The target is Death-on-curing protein from Actinomycetes, possibly just one domain of it: MFGEDAYPTLFEKAAALLHSLSSNHSLVDGNKRTGWASAVVFLDINGHSLKEPLDEDAAEEFVLAVAQSQLATPEIASRLPGFVQ

The starting binder is an antibody Fv: VH: QVQLVQSGAEVKKPGASVKVSCRASGYIFEYDHISWVRQAPGQGLEWMGWISLKDGRTDYSQKLQGRVTMTTDTSTNTVYMELRTLQSDDTAVYYCARHGLGLSSSSERYGLAVWGQGTTVTVSS VL: DVVMTQSPLSLPVTLGQPASISCRSSQSFSEFFAKSGPNWFQQGPGQSPRRLIYKISNRDSGVPDRFSGSGSGTDFTLKISRVEAEDVGVYYCMQLVEYPWTFGGGTKVEIK

Structure prediction before any mutation:
Amino acid sequence: MFGEDAYPTLFEKAAALLHSLSSNHSLVDGNKRTGWASAVVFLDINGHSLKEPLDEDAAEEFVLAVAQSQLATPEIASRLPGFVQ
Amino acid sequence: QVQLVQSGAEVKKPGASVKVSCRASGYIFEYDHISWVRQAPGQGLEWMGWISLKDGRTDYSQKLQGRVTMTTDTSTNTVYMELRTLQSDDTAVYYCARHGLGLSSSSERYGLAVWGQGTTVTVSS
Amino acid sequence: DVVMTQSPLSLPVTLGQPASISCRSSQSFSEFFAKSGPNWFQQGPGQSPRRLIYKISNRDSGVPDRFSGSGSGTDFTLKISRVEAEDVGVYYCMQLVEYPWTFGGGTKVEIK
């Protein structure tokens, strides 16, 4: 398990991954799904699994906002913890 | 309740610029954005882009890229939309609307829940 | 751009009768949890648009329960179970899944 100093860096990396993949217009249909799945897997293998139950409305709205570049990467990173345990 | 109040009607000649204001009153979260939507006479609605109230980041529709500039004054909760190099087909009613992020998510923070009263811009030669 | 196609363009309706407005998108809204879908707006004569429905079927506060939204994938419907005089206006669907956000061409509801 990572220490507390690695926690903000982890979510920053997950945020960058989510933003890059979800907003990449060169991918086929499903860019948002790919970005979300990649960020979720990254966080999970680093000790942060999705909340159960997941707030699906909030998650879908969040990913739409990220894909549309409505959030800067620090804002994405600050919100990701709300979806994981 | 949020209310959006826009500046008054404008008449412009081709080649001029117009700057429309939209002032938000009521509670506005710092992460809220404002969209601009226009409607030519007898026509449908065209989304123009948004501006972030927090940091002034914008995203403009590709059709208007290079001609539109949006700015914000966070001290007065006012956004401005400037459209340059006006042509007759820019004649429209211009609306600002609350562009929600869906954070702590109420219906008012999603999509275009709240609209200004509209600003008529007429471009005539 | 995602194209939103509304039908009919003009809908004359007898007071008290049902009305149904169709909105079809050029691409599917079946993302993740299938929660994505159009918003619906009403614009009365000389008025700003007013949102009626968000995320396919959720009525905004103050919208009468005679309005309902439904649909999935590419096909969505706004229904008015019994048209009243104040329902006159132009109705628009809007997608907000891809930039630019796009509206349908509108459906003008009139009392005949």

Binder residues carry H: or L: for the heavy or light chain, numbered sequentially along each, and target residues have no prefix. The structures and the effect of every replacement are computed rather than measured.

The site is largely helical and rich in acidic residues. CDR-L1 lays two phenylalanines against a patch that includes W36, L54, A59 and V63, and hydrogen-bonds to E60. CDR-L3 gathers around Q68, while the heavy chain covers the loop from S69 to L71 and reaches E75 and R79.

The first mutant is H:Y110→A/L:F33→W/L:E98→Q/L:W101→F. H:Y110 has no consistent contact, L:F33 rests on L54, E56, A59 and E60, L:E98 forms a salt bridge with K32, and L:W101 hydrogen-bonds to Q68. If these replacements go ahead, the starting design, our running best, is predicted to remain by far the better binder. The mutant cannot be placed reliably on the target. Losing a charge pair and a hydrogen-bond donor could contribute, as could the bulkier ring at L:33.

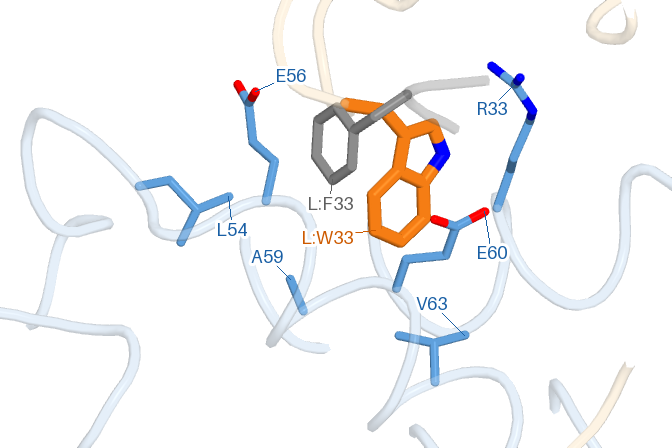
L:F33→W beside R33, L54, E56, A59, E60 and V63, with the old side chain gray, the new one orange and target residues blue. The close-ups each come from a single predicted structure, whose polar contacts are dashed; only those that persist from model to model count as bonds in the text.

L:F33→H/L:A34→S changes the same phenylalanine and its neighbor, which only grazes E60. In the model, this mutant behaves as a severely compromised binder, with no dependable binding position. Histidine is smaller and more polar than phenylalanine, so it may cover L54 and A59 poorly.

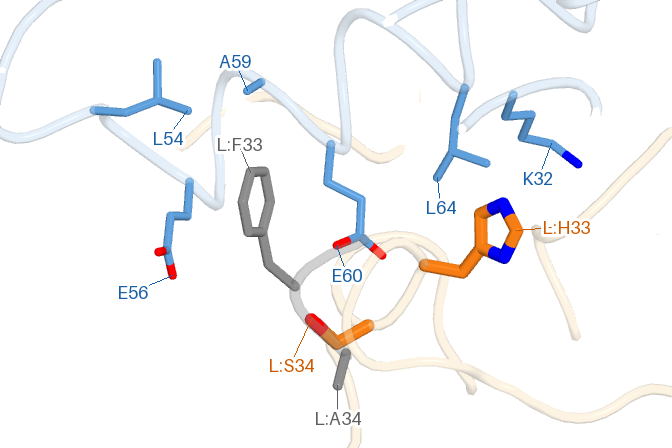
L:F33→H/L:A34→S laid onto the earlier pose, near K32, L54, E56, A59, E60 and L64.

Next comes H:L101→V/H:S106→H/L:A34→G/L:V97→L. H:L101 lies against Q70 and L71, H:S106 has no regular partner, L:A34 brushes E60, and L:V97 touches L64 while its backbone bonds to Q68. The predicted effect is affinity-enhancing, and this becomes the running best.

H:V101 keeps the leucine's packing and adds a backbone hydrogen bond to R79, while L:G34 gains one to E60. L:W101 also settles against Q70. H:H106 finds no steady partner, and L:L97 keeps the Q68 bond but loses L64. The smaller residues at H:101 and L:34 may let their backbones approach the target, though no replacement is tested alone.

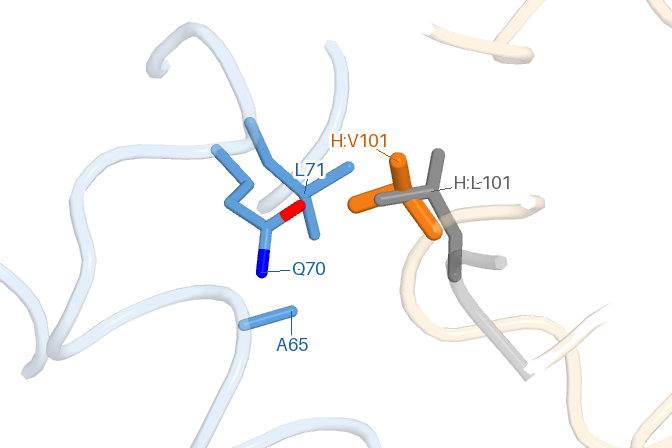
H:L101→V beside A65, Q70 and L71.

L:K55→N/L:E98→S removes two charges. In the running best, L:K55 forms salt bridges with D57 and E61, and L:E98 sits against L27. We'd expect binding to be much weaker than the running best's. No trustworthy complex emerges, but a neutral asparagine cannot replace lysine's charge pairing with two acids, which is a plausible cost.

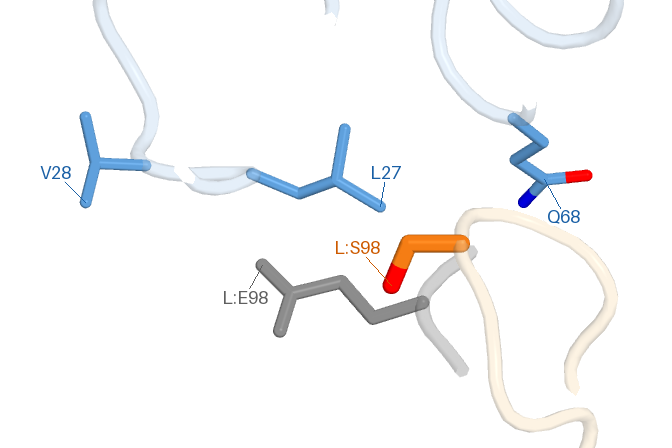
L:E98→S laid onto the earlier pose, near L27, V28 and Q68.

H:G102→D/H:S107→G alters CDR-H3, where H:G102 lightly touches E61 and R79 and H:S107 has no lasting contact. This is likely a poorer binder than the running best, according to the prediction. Neither new residue holds on to the target, and H:H99 loses its hydrogen bond to Q70. Moving the loop's flexible glycine may reshape it, and E61 may repel the aspartate.

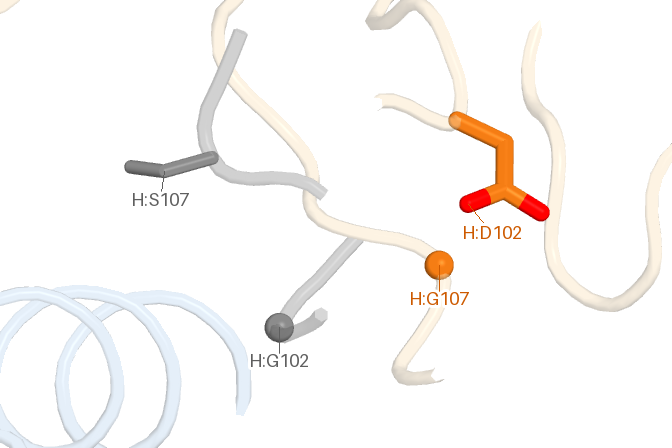
H:G102→D/H:S107→G with the old binder laid onto the new pose and no target residue near enough to draw.

H:Y31→E/L:Y99→R trades two tyrosines for charged residues. H:Y31 leans on E75, and L:Y99 packs against Q68 and bonds to its backbone. If both go ahead, the running best is expected to be roughly matched, so it stays in place. H:E31 just grazes R79, and L:R99 just grazes Q68. L:W101 loses its packing on Q68, while H:K54 gains some on E75. The mostly thinner contacts don't explain the even result.

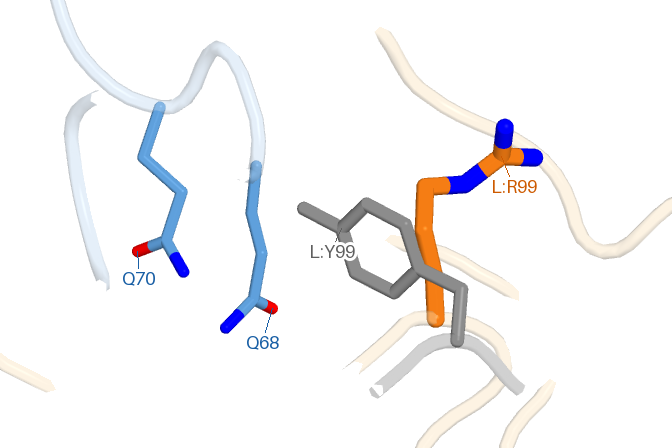
L:Y99→R beside Q68 and Q70.

In H:Y110→M/L:S36→R, the outgoing tyrosine now rests on E61, and the serine hydrogen-bonds to E60 through both backbone and side chain. The mutant is modelled as a compromised binder relative to the running best. H:M110 hardly reaches E61, L:R36 lies against E60 without either bond, and L:K35 loses its packing on E56 and E60. A positive charge might seem ideal beside glutamate, but a small, well-placed hydroxyl appears to suit this spot better.

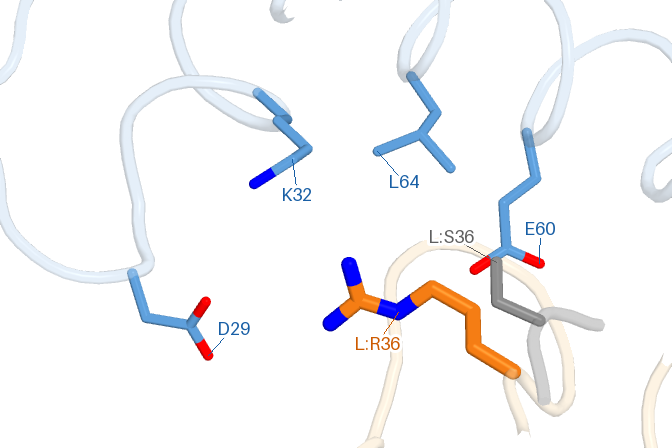
L:S36→R beside D29, K32, E60 and L64.

H:R57→G/L:G34→E replaces an arginine that bonds to the backbone of S69 and Q70, and a glycine whose backbone bonds to E60. The computed effect is sharply affinity-reducing, and the binding position becomes uncertain. Glycine has no side chain to reach the target loop, and glutamate would bring a like charge close to E60, so either could be responsible.

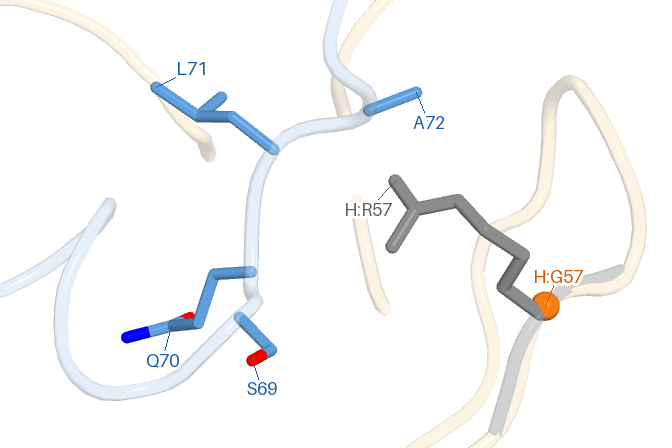
H:R57→G laid onto the earlier pose, near S69, Q70, L71 and A72.

H:D55→T/H:V101→T/L:Y99→Q/L:W101→T spans both chains. H:D55 has no stable contact, H:V101 engages Q70, L71 and R79, L:Y99 holds Q68, and L:W101 lies against Q68 and Q70. We'd expect far weaker binding than the running best's. The model offers no reliable complex to inspect. Swapping three packing side chains for polar ones probably strips too much cover from Q68 through L71.

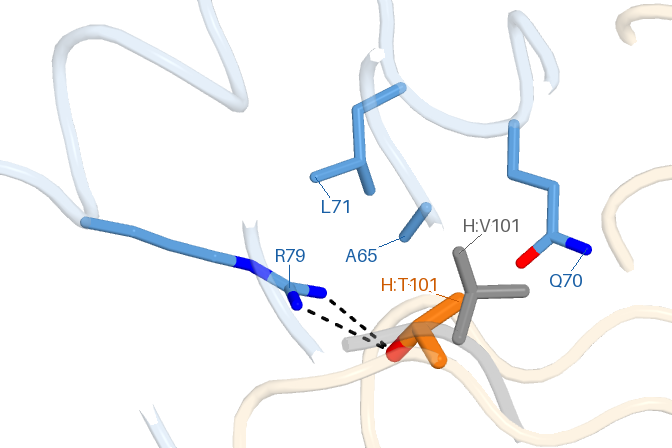
H:V101→T beside A65, Q70, L71 and R79.

H:D59→Y/L:F33→Y introduces two tyrosines. H:D59 only brushes Q68, while L:F33 touches L54 and E56 and bonds to E60 through its backbone. The prediction makes this likely a better binder, and it takes over as the running best.

L:Y33 keeps those contacts, adds packing against W36, A59 and E60, and hydrogen-bonds to W36. H:Y59 has no steady contact. That points to L:Y33 as the likelier contributor, without isolating it: tyrosine preserves the six-membered ring and adds a polar tip, whereas tryptophan and histidine change the ring's shape.

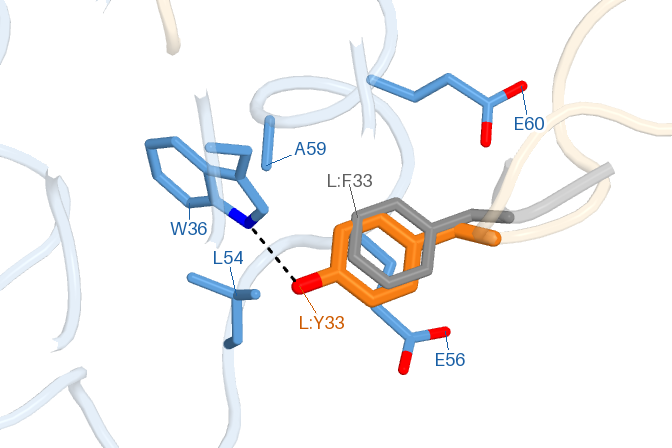
L:F33→Y beside W36, L54, E56, A59 and E60.

H:R57→S/L:W101→M revisits two positions. The arginine bonds to the backbone of S69 and Q70 and here pairs with E75, while the tryptophan covers Q68 and Q70. If this goes ahead, the running best is predicted to stay well in front. The mutant has no convincing placement, perhaps because serine lacks arginine's reach and charge, and methionine lacks tryptophan's broad face.

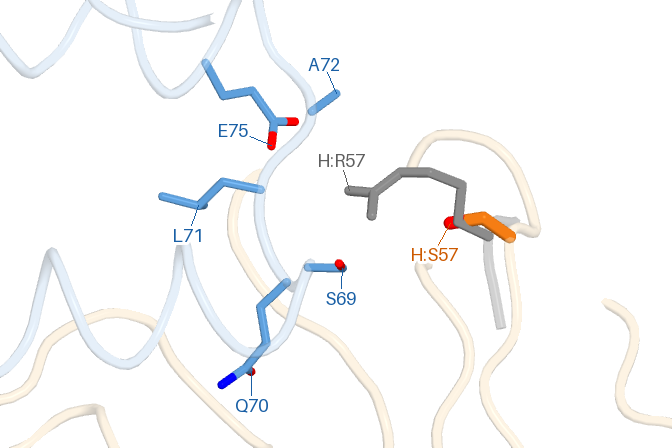
H:R57→S laid onto the earlier pose, near S69, Q70, L71, A72 and E75.

In H:Y31→F/H:S107→N, the tyrosine being replaced rests on E75 and R79, and the serine by now hydrogen-bonds to E61. This mutant behaves in the model as an improved binder and becomes the running best.

H:F31 keeps only E75, while H:N107 both bonds to E61 and packs against it. Nearby, H:V101 gains A65, and H:S105 gains packing on D57 and a backbone bond to D55. The new contacts cluster in CDR-H3, suggesting that asparagine helps seat this loop on the acidic surface, although H:F31 may also contribute.

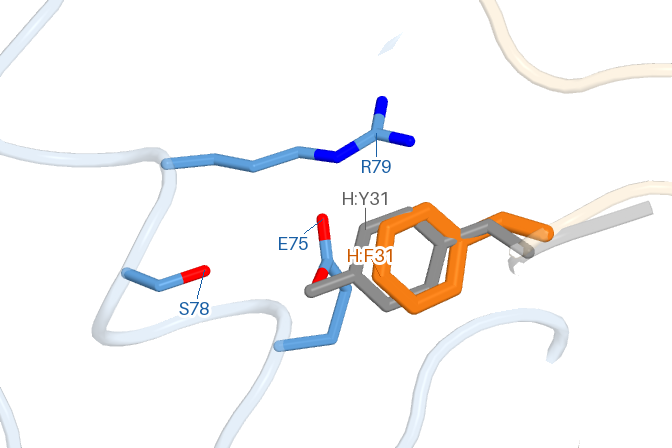
H:Y31→F beside E75, S78 and R79.

H:Y110→L/L:Y33→K removes one ring from E61 and another from its place among W36, L54, E56, A59 and E60. The predicted effect is strongly affinity-reducing, with no clear binding position. A flexible, charged lysine is probably a poor substitute on this partly hydrophobic patch, despite the nearby acids. Losing H:Y110 may add to the cost.

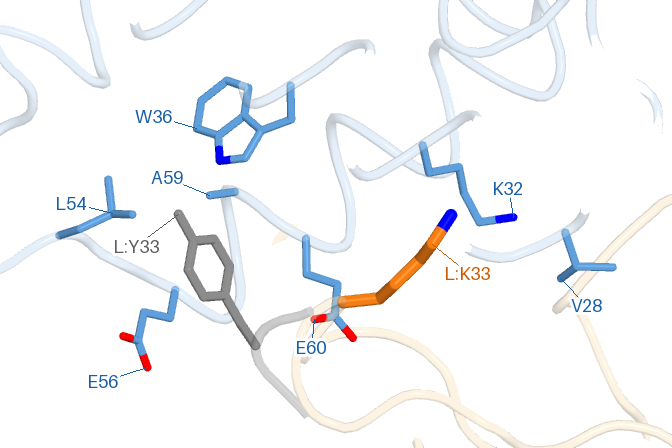
L:Y33→K laid onto the earlier pose, near V28, K32, W36, L54, E56, A59 and E60.

H:V101→E/H:N107→Y changes the valine nestled among A65, Q70, L71 and R79, and the asparagine bonded to E61. We'd expect binding to fall far below the running best's. H:E101 makes no steady contact, and H:Y107 touches E61 without a hydrogen bond. H:Y110 picks up L64, but H:H99 loses its bond to Q70, and H:G102 its backbone bonds to E61 and R79. A charge in the valine's snug position may dislodge the loop, as may the bulkier residue at H:107.

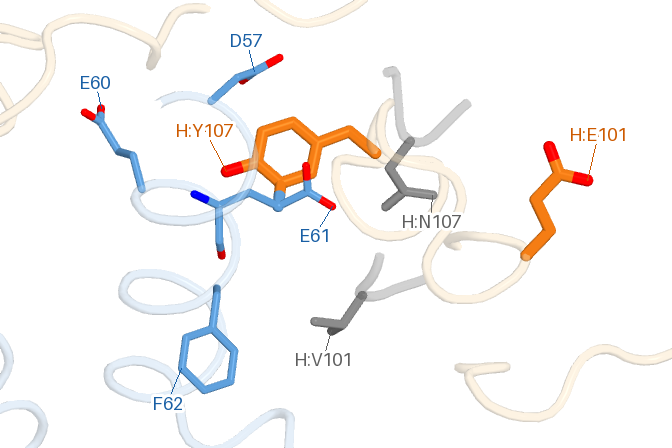
H:V101→E/H:N107→Y near D57, E60, E61 and F62, with the old binder laid onto the new pose.

H:L103→Y/L:E31→D replaces a leucine lying on R79 and a glutamate that touches K32 and E60, forming a salt bridge with K32. By prediction, this is likely a poorer binder than the running best. H:Y103 has no stable contact, L:D31 merely skims K32, R33 and E60, and H:V101 loses Q70. Aspartate may be too short for the salt bridge, and tyrosine may not fit where leucine does.

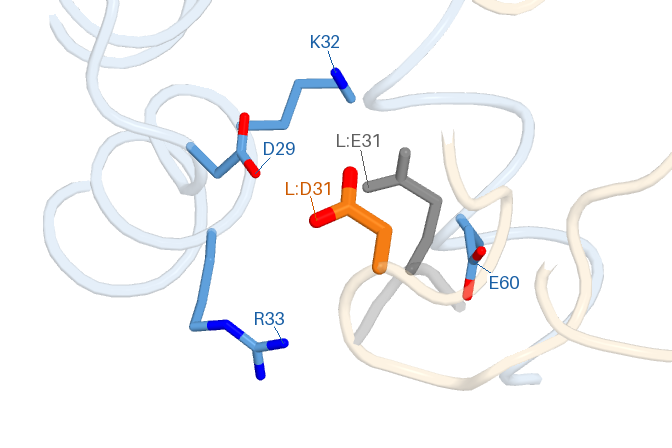
L:E31→D beside D29, K32, R33 and E60.

The best design overall carries H:Y31→F/H:D59→Y/H:L101→V/H:S106→H/H:S107→N and L:F33→Y/L:A34→G/L:V97→L. It is predicted to bind far better than the start, with moderate confidence in the modelled interface.

Its sequence is: VH: QVQLVQSGAEVKKPGASVKVSCRASGYIFEFDHISWVRQAPGQGLEWMGWISLKDGRTYYSQKLQGRVTMTTDTSTNTVYMELRTLQSDDTAVYYCARHGVGLSSHNERYGLAVWGQGTTVTVSS VL: DVVMTQSPLSLPVTLGQPASISCRSSQSFSEFYGKSGPNWFQQGPGQSPRRLIYKISNRDSGVPDRFSGSGSGTDFTLKISRVEAEDVGVYYCMQLLEYPWTFGGGTKVEIK

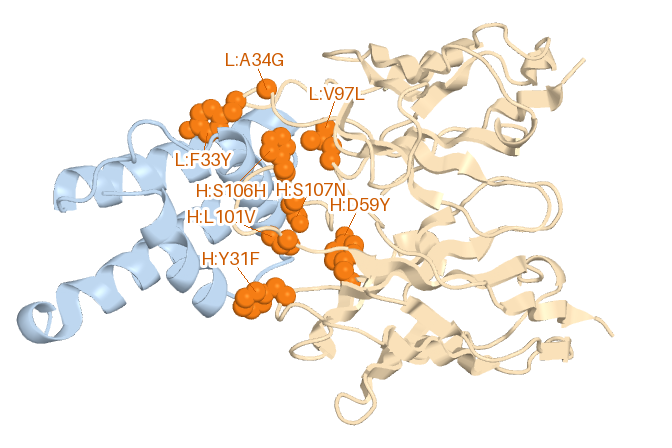
The whole final complex, with the target pale blue, the binder pale orange and side chains that differ from the start as orange spheres.

What does this target want from a binder? Every mutant combines replacements, so preferences at single positions are inferences. Around W36 and E60, the predictions favor rings at L:32 and L:33, preferably tyrosine at L:33, followed by small hydrogen-bonding residues in L:G34 and L:S36. Along D57 and E61, they favor the positive L:K55, the polar H:N107 and the ring of H:Y110, while K32 pairs with a full-length glutamate at L:31. From Q68 to R79, they favor the long reach of H:R57, the broad ring of L:W101, and a compact, nonpolar run of H:V101, H:G102 and H:L103.

The predictions argue against tryptophan, histidine or lysine at L:33, acids at L:34, H:101 or H:102, arginine at L:36, and smaller side chains at H:57 or L:101. Acidic as the site is, they favor close fit and well-placed hydrogen bonds over simply adding positive charge.